# Fitting a helical minibinder to the loops of CheD

The site on CheD, a probable chemoreceptor glutamine deamidase from Caldinitratiruptor microaerophilus, poses a mixed chemical problem. Methionines and aromatic rings lie among arginines and loops with exposed backbone, so a binder has to cover greasy surface without stranding the polar groups beside it. Ours is an 87-residue minibinder that meets the site with two helices.

Target sequence: MASGLRTVEVRMGQFRASRDAEVALETSSLGSCVAVALYDPEARVAGLCHILLDRESRFPGGVPERCADFAIPAALAEMVTLGASPERVVAHLAGGGNMFRGVTDPVYDVGSWNVAAAKEVLEALGIPVVTEDVGGSSPRRLRIEVATGHTSVHFPAGRGGA

Starting binder: MKTLFEIIDDLFELIFYIIFALLEFIVELYLRIDRILKEHPDKLPERTKREARRIMALLMRIHNVLVEIEDEVEDARDEFKRRRRRR

Co-folded model of the target and the binder:
């Protein structure tokens, strides 16, 4: 695999955009958080959001950047300043797990709420979701290469391989 | 036999697990209170509603602190990995 790429880490409540062909954007570990990777394949501009909360209005006095309905439009806007066209952008989703599977009342599954919110925001913006690796109970990371738009999902040690 | 490096890696993973579990739990509690206040506004005394909103604010302050701690733990792990890579 190409190990010459510079990784830019997107931590909880952060979002980044880049058009640097030498960069890959990668989230820190996703529990119930949802990663949204955005990509314009013609302009070769990528965005990556690490979302903790579903919507800004639910958490008054909070940090808007952690919420799906703020972060996704903000990341798209940054991509546009770098040359992306919203009509070409596609999305990839990962995360939204539930570490308390079987214990939590499903009505309050935080990961599922975050996935649903991300999809709702993306639909409102006209952005199709082309891949998703969501749900379950295993933490994971989402990576997107700026030059190619290639996405990959990584699972930490303690892995589903066993 | 685990090496010292492997033990430290395991400790970081345990710390992250605990933080993620606490973040999920706190948001779940917040959402439960929020739902009660929004679905049954006529059934609660005003003083009870005020107390519930104060608890919700406290939960979000705790959530904010845990996110900050998680970021600091990530920094510590990144530093540990950098030192391990040096020859």
């Amino acid at each position: 695999m190409a190990s010459g790429l510079r990784t830019v880490e997107v931590r909880m409540g952060q979002f980044r955009a880049s058009r640097d062909a030498e960069v890959a954007l990668e989230t820190s570990s996703l529990g119930s958080c949802v990663a949204v990777a955005l990509y314009d394949p013609e302009a070769r501009v990528a965005g990556l959001c690490h979302i903790l909360l579903d919507r800004e209005s639910r958490f008054p006095g909070g940090v808007p950047e952690r919420c799906a309905d703020f972060a996704i439009p903000a990341a798209l806007a940054e991509m546009v300043t770098l040359g992306a066209s919203p009509e070409r952008v596609v999305a990839h989703l990962a995360g939204g797990g539930n570490m308390f599977r079987g214990v939590t009342d499903p009505v309050y599954d935080v990961g599922s709420w975050n996935v649903a919110a991300a999809k709702e925001v993306l639909e409102a913006l006209g952005i199709p979701v082309v891949t998703e690796d969501v749900g379950g109970s295993s933490p994971r990371r989402l990576r997107i290469e700026v030059a190619t738009g290639h996405t990959s999902v990584h699972f930490p040690a303690g892995r589903g391989g066993a | 036999m685990k090496t010292l490096f492997e033990i430290i890696d395991d400790l970081f993973e345990l710390i992250f697990y605990i933080i993620f579990a606490l973040l999920e739990f706190i948001v779940e509690l917040y959402l439960r209170i929020d739902r009660i206040l929004k679905e049954h506004p006529d059934k609660l005394p005003e003083r009870t509603k005020r107390e519930a909103r104060r608890i919700m604010a406290l939960l979000m302050r705790i959530h904010n602190v845990l996110v900050e701690i998680e970021d600091e733990v990530e920094d510590a792990r990144d530093e540990f990995k950098r030192r391990r890579r040096r020859r």

All structures and effects on binding described here are computed, and none has been tested experimentally. Each mutant is made from, and compared with, the best design so far, which we call the reference.

## Y30F, E70K and D71N

This mutant ranks far worse and cannot be placed on the target with confidence. In the reference, binder Y30 hydrogen-bonds to the target's R58 backbone and lies against F59, while binder E70 touches target M12 and D71 forms a salt bridge with target R11. Removing a hydroxyl and shifting charge toward positive on an arginine-rich site could both hurt, but we cannot separate the effects.

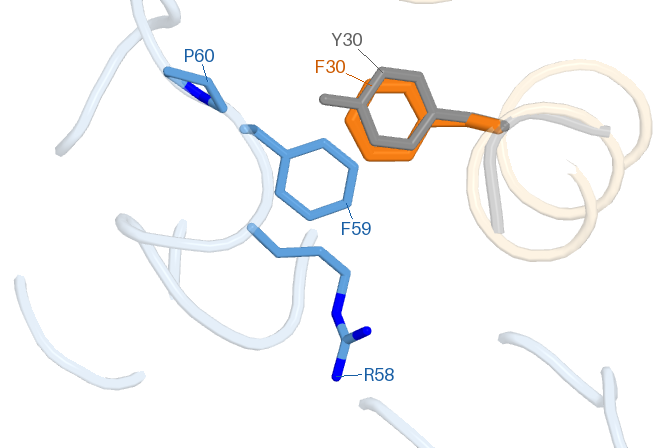
Y30F laid onto the reference pose near target R58, F59 and P60, with the old side chain gray, the new one orange and target residues blue. In every panel, a dashed line is a polar contact in that particular model; the discussion ignores those that don't recur across predictions.

## A21L and D75G

The pair also ranks far worse. Binder A21 sits against target F100, whereas the larger leucine only grazes M99 and F100. Glycine at 75 gives up a salt bridge to target R11 and is a poor helix former. Neighboring contacts rearrange too, with the first helix losing some of its packing against target M99, Y108 and V110.

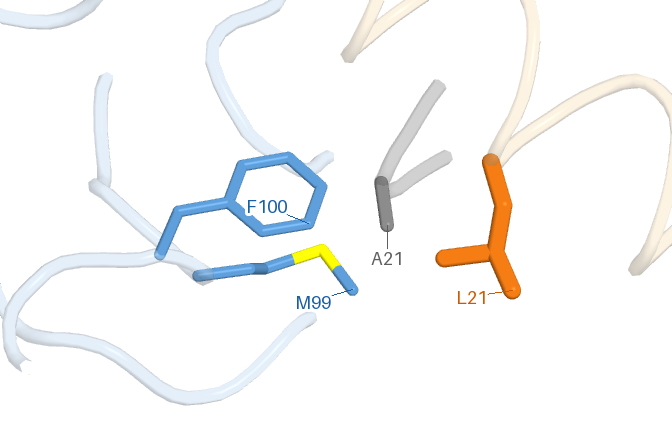
A21L beside target M99 and F100.

## R35H

Histidine here ranks far worse. Like the arginine it replaces in the binder's first helix, it rests on target Y108. The only contact lost is a distant one, between binder E74 and target R11, so the contacts do not explain a drop this large.

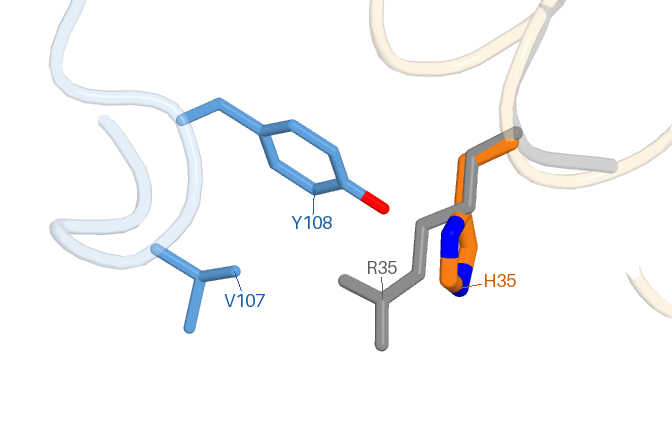
R35H with target V107 and Y108.

## A21S

With serine at 21, the design ranks far worse and adopts a different pose. Alanine's contact with target F100 disappears, and serine finds no lasting partner. A small nonpolar group probably suits this spot better than a hydroxyl, which is costly to bury unpaired.

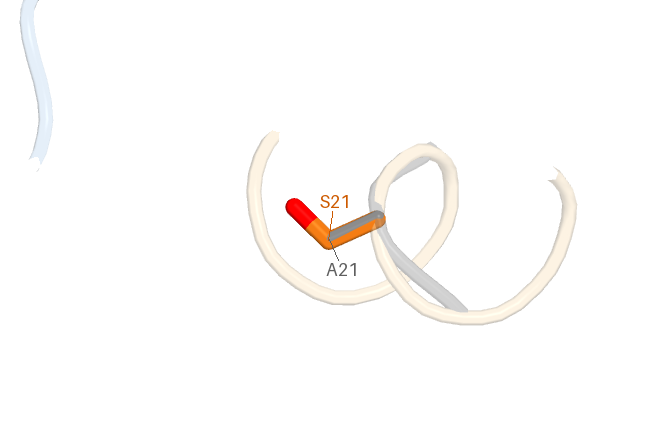
A21S, with the old binder laid onto the new pose and no target residue near enough to draw.

## F20M, V27F and E28Q

Together these rank about level with the reference, which stays. Binder M20 keeps phenylalanine's contacts with target S29 and M99, trading M12 for F100. F27 adds target F59 to valine's partners, L53 and V110, and Q28 gains T104 and a hydrogen bond to the target's Y108 backbone. Packing on target R58 and L53 is lost elsewhere, perhaps offsetting these gains.

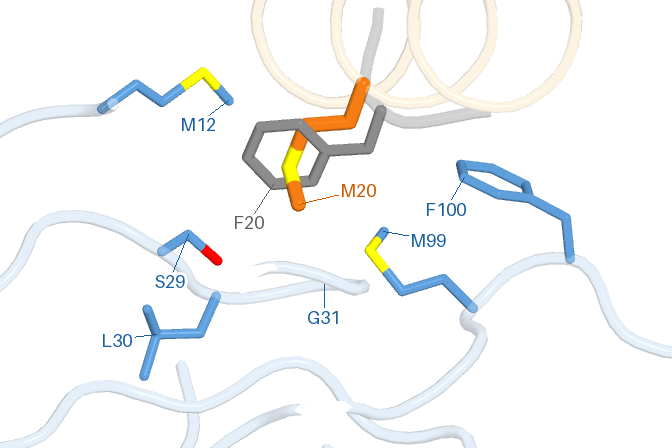
F20M among target M12, S29, L30, G31, M99 and F100.

## F20E

Glutamate at 20 ranks far worse. The binder's phenylalanine lay against target M12, S29 and M99; glutamate instead hydrogen-bonds to S28 and the M12 backbone. The pose shifts, and packing on target F100, Y108 and V110 is lost. The carboxylate seems to find its partners at the expense of the rest of the helix.

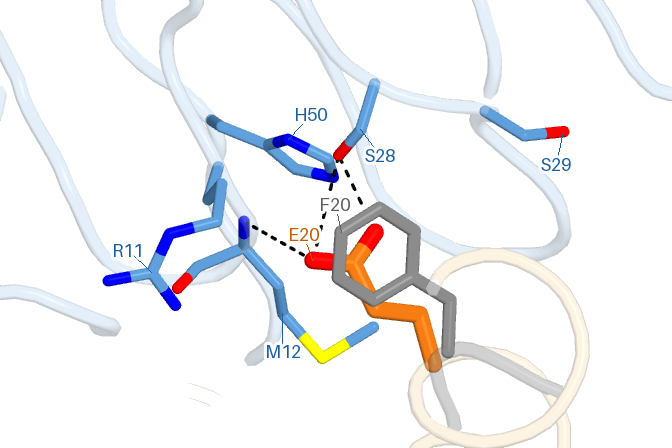
F20E near target R11, M12, S28, S29 and H50, with the old binder laid onto the new pose.

## Y30I, R32L and R35F

This combination ranks far worse, and no reliable pose emerges. It removes the binder tyrosine that engages target R58 and F59, along with the arginines that lie on target Y108. None of the replacement side chains can hydrogen-bond, which may matter at such a polar edge, though no single substitution can be blamed.

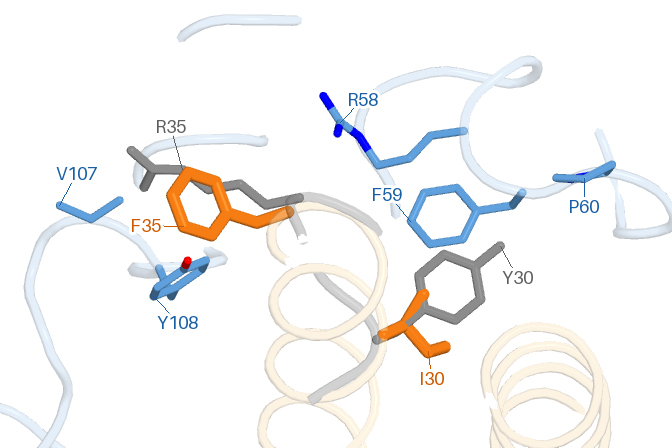
R35F and Y30I laid onto the reference pose, near target R58, F59, P60, V107 and Y108.

## E70Y

The ranking is essentially unchanged, and we keep the reference. Tyrosine preserves glutamate's contact with target M12 and adds a hydrogen bond to S28, while binder V67 loses target L52. Position 70 apparently does not need its negative charge.

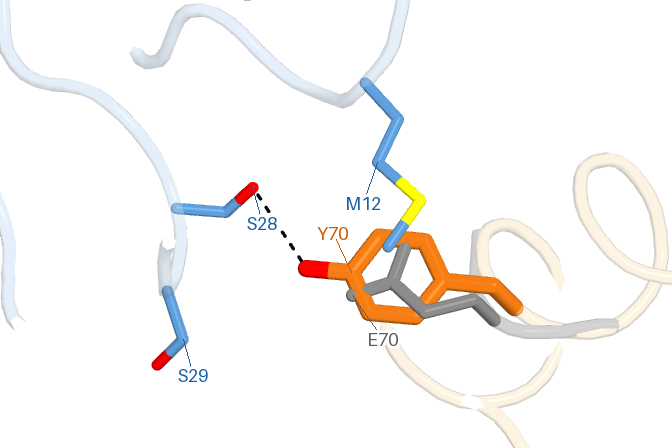
E70Y beside target M12, S28 and S29.

## E28M

This mutant ranks better and becomes the reference. Binder E28 lay against target Y108; methionine turns to F100 and T104, and binder F25 now reaches F100 as well. A flexible nonpolar side chain plausibly covers this aromatic patch without the cost of stripping water from a carboxylate.

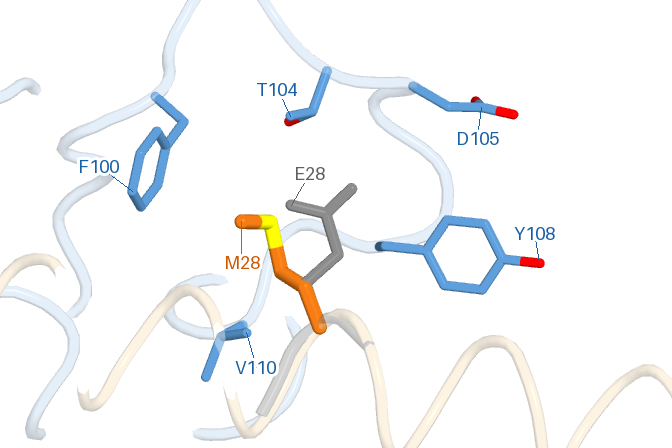
E28M with target F100, T104, D105, Y108 and V110.

## E24R, F25L and D71H

These rank far worse, leaving the pose uncertain. In the reference, binder E24 nestles among target S32, M99, F100 and V110 and hydrogen-bonds to the M99 backbone, a setting that may not accommodate arginine. The mutant also removes the binder ring that touches target F100 and the aspartate paired with target R11, so the cause may be shared.

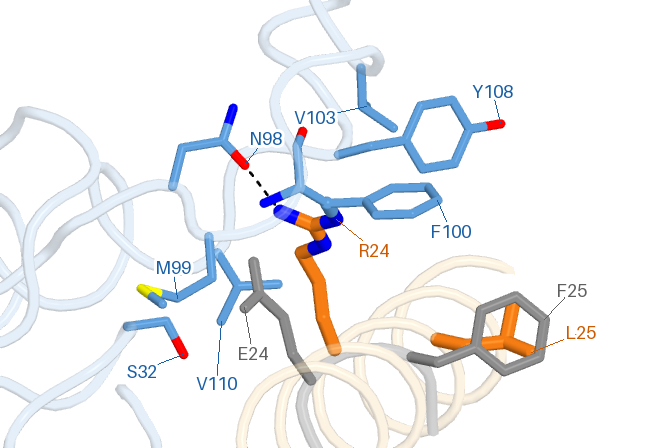
E24R and F25L near target S32, N98, M99, F100, V103, Y108 and V110.

## F25N, M28R and R77Y

The result ranks much the same, so the reference is retained. Binder N25 hardly reaches target F100, but R28 replaces methionine's F100 contact with hydrogen bonds to target N98, T104 and the Y108 backbone. Y77 removes a positive charge near target R141 and makes no stable contact. Against these possible gains, binder E24 loses its bond to target M99, and D34 its salt bridge to target R58.

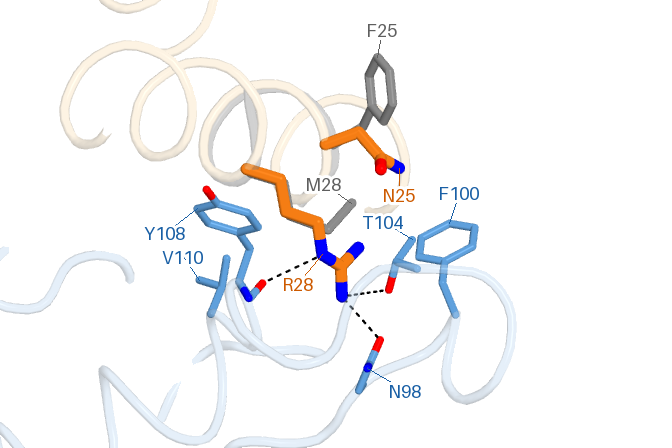
M28R and F25N with target N98, F100, T104, Y108 and V110.

## A21W and Y30W

The double tryptophan mutant ranks far worse. Binder W21 presses on target M99 and F100, which alanine only brushes in this reference. W30 keeps target R58 and F59 and adds P60, but lacks tyrosine's backbone hydrogen bond. Here, broader packing does not translate into better predicted binding.

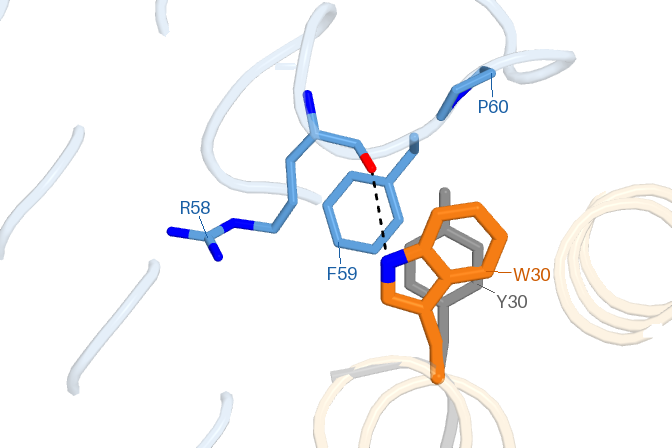
Y30W against target R58, F59 and P60.

## F20N and D78N

The two asparagines rank better and are carried forward. Binder N20 gives up the ring's contact with target M12 but stays against M99 and hydrogen-bonds to S29 and the G31 backbone. A short neutral amide may satisfy this loop in a way glutamate could not. At 78, asparagine sacrifices a salt bridge to target R11 but turns a likely repulsion from target E9 into a hydrogen bond. Either substitution, or both, could account for the gain.

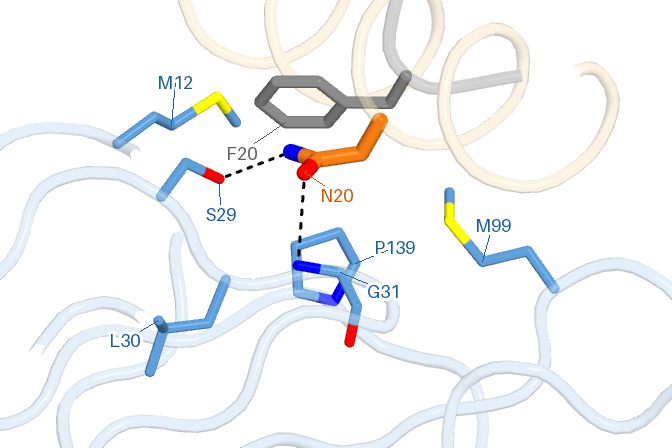
F20N among target M12, S29, L30, G31, M99 and P139.

## E24Q, L31N and E74L

This set ranks better again, giving a new reference. Binder Q24 retains glutamate's hydrogen bond to the target's M99 backbone and adds bonds to N98 and the Y108 backbone, consistent with an amide's ability to donate as well as accept. Binder L31 simply rested on target R58 and W113; asparagine stays against W113 and hydrogen-bonds to R58 and the V107 backbone.

On the second helix, L74 keeps touching target R11 and S28. It removes a negative charge near target E9, at the price of a salt bridge to R141 and a bond to the S29 backbone. Binder R32 also gains a salt bridge to target D105. The credit belongs to the set as a whole.

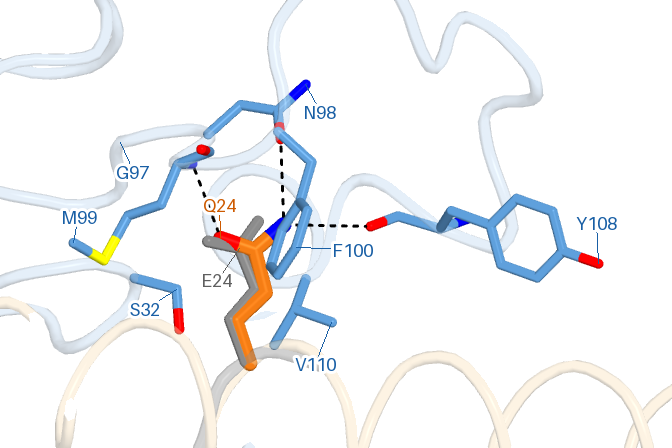
E24Q with target S32, G97, N98, M99, F100, Y108 and V110.

## Y30W

On its own, this substitution leaves the ranking about where it was, and tyrosine stays. Binder W30 again spans target R58, F59 and P60, this time keeping the hydrogen bond to the R58 backbone. That casts suspicion on A21W in the earlier pair, although the background has since changed.

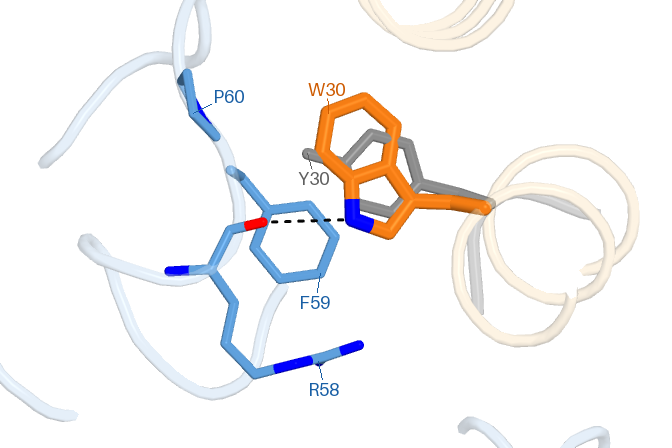
Y30W beside target R58, F59 and P60.

## E13K, N31K and E70Y

The mutant ranks far worse. Binder K13 loses glutamate's salt bridge to target R141 and its contact with P156. K31 pairs with target D54, but abandons asparagine's hydrogen bonds and brings positive charge close to R58. Y70 still touches target M12, and since it made little difference earlier, the lysines are the likelier cause.

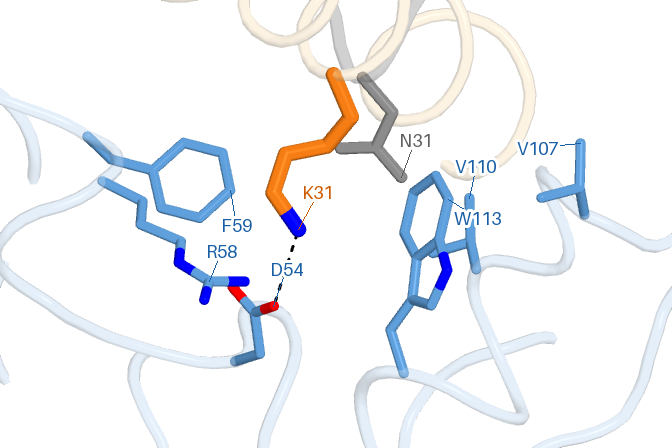
N31K among target D54, R58, F59, V107, V110 and W113.

## The resulting design

The best design carries F20N, E24Q, E28M, L31N, E74L and D78N. It ranks far better than the start, and its interface is predicted with confidence.

Final binder: MKTLFEIIDDLFELIFYIINALLQFIVMLYNRIDRILKEHPDKLPERTKREARRIMALLMRIHNVLVEIEDEVLDARNEFKRRRRRR

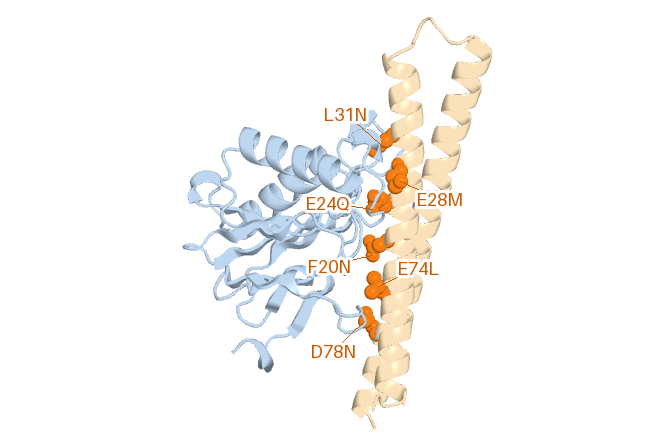
The final complex, with the target pale blue, the binder pale orange and side chains that differ from the start as orange spheres.

## What this target wants

The predictions favor a first helix that alternates nonpolar packing with neutral hydrogen bonding. Amides at binder positions 20, 24 and 31 engage the target's backbone at G31, M99, V107 and Y108, although each arrived alongside other substitutions. Methionine at 28, the one gain traced to a single substitution, covers target F100 together with binder A21 and F25. Position 30 suits an aromatic that can also donate a hydrogen bond, either tyrosine or tryptophan.

Around this core, the models favor keeping binder E13, D34 and D75 opposite target R141, R58 and R11, and D71 beside R11, while leaving 74 and 78 uncharged near target E9. Position 70 is more permissive. The clearest things to avoid are glutamate at 20, serine at 21 and histidine at 35. Bulk at 21 and positive charge at 13, 24 or 31 also look unfavorable, on the weaker evidence of combined substitutions.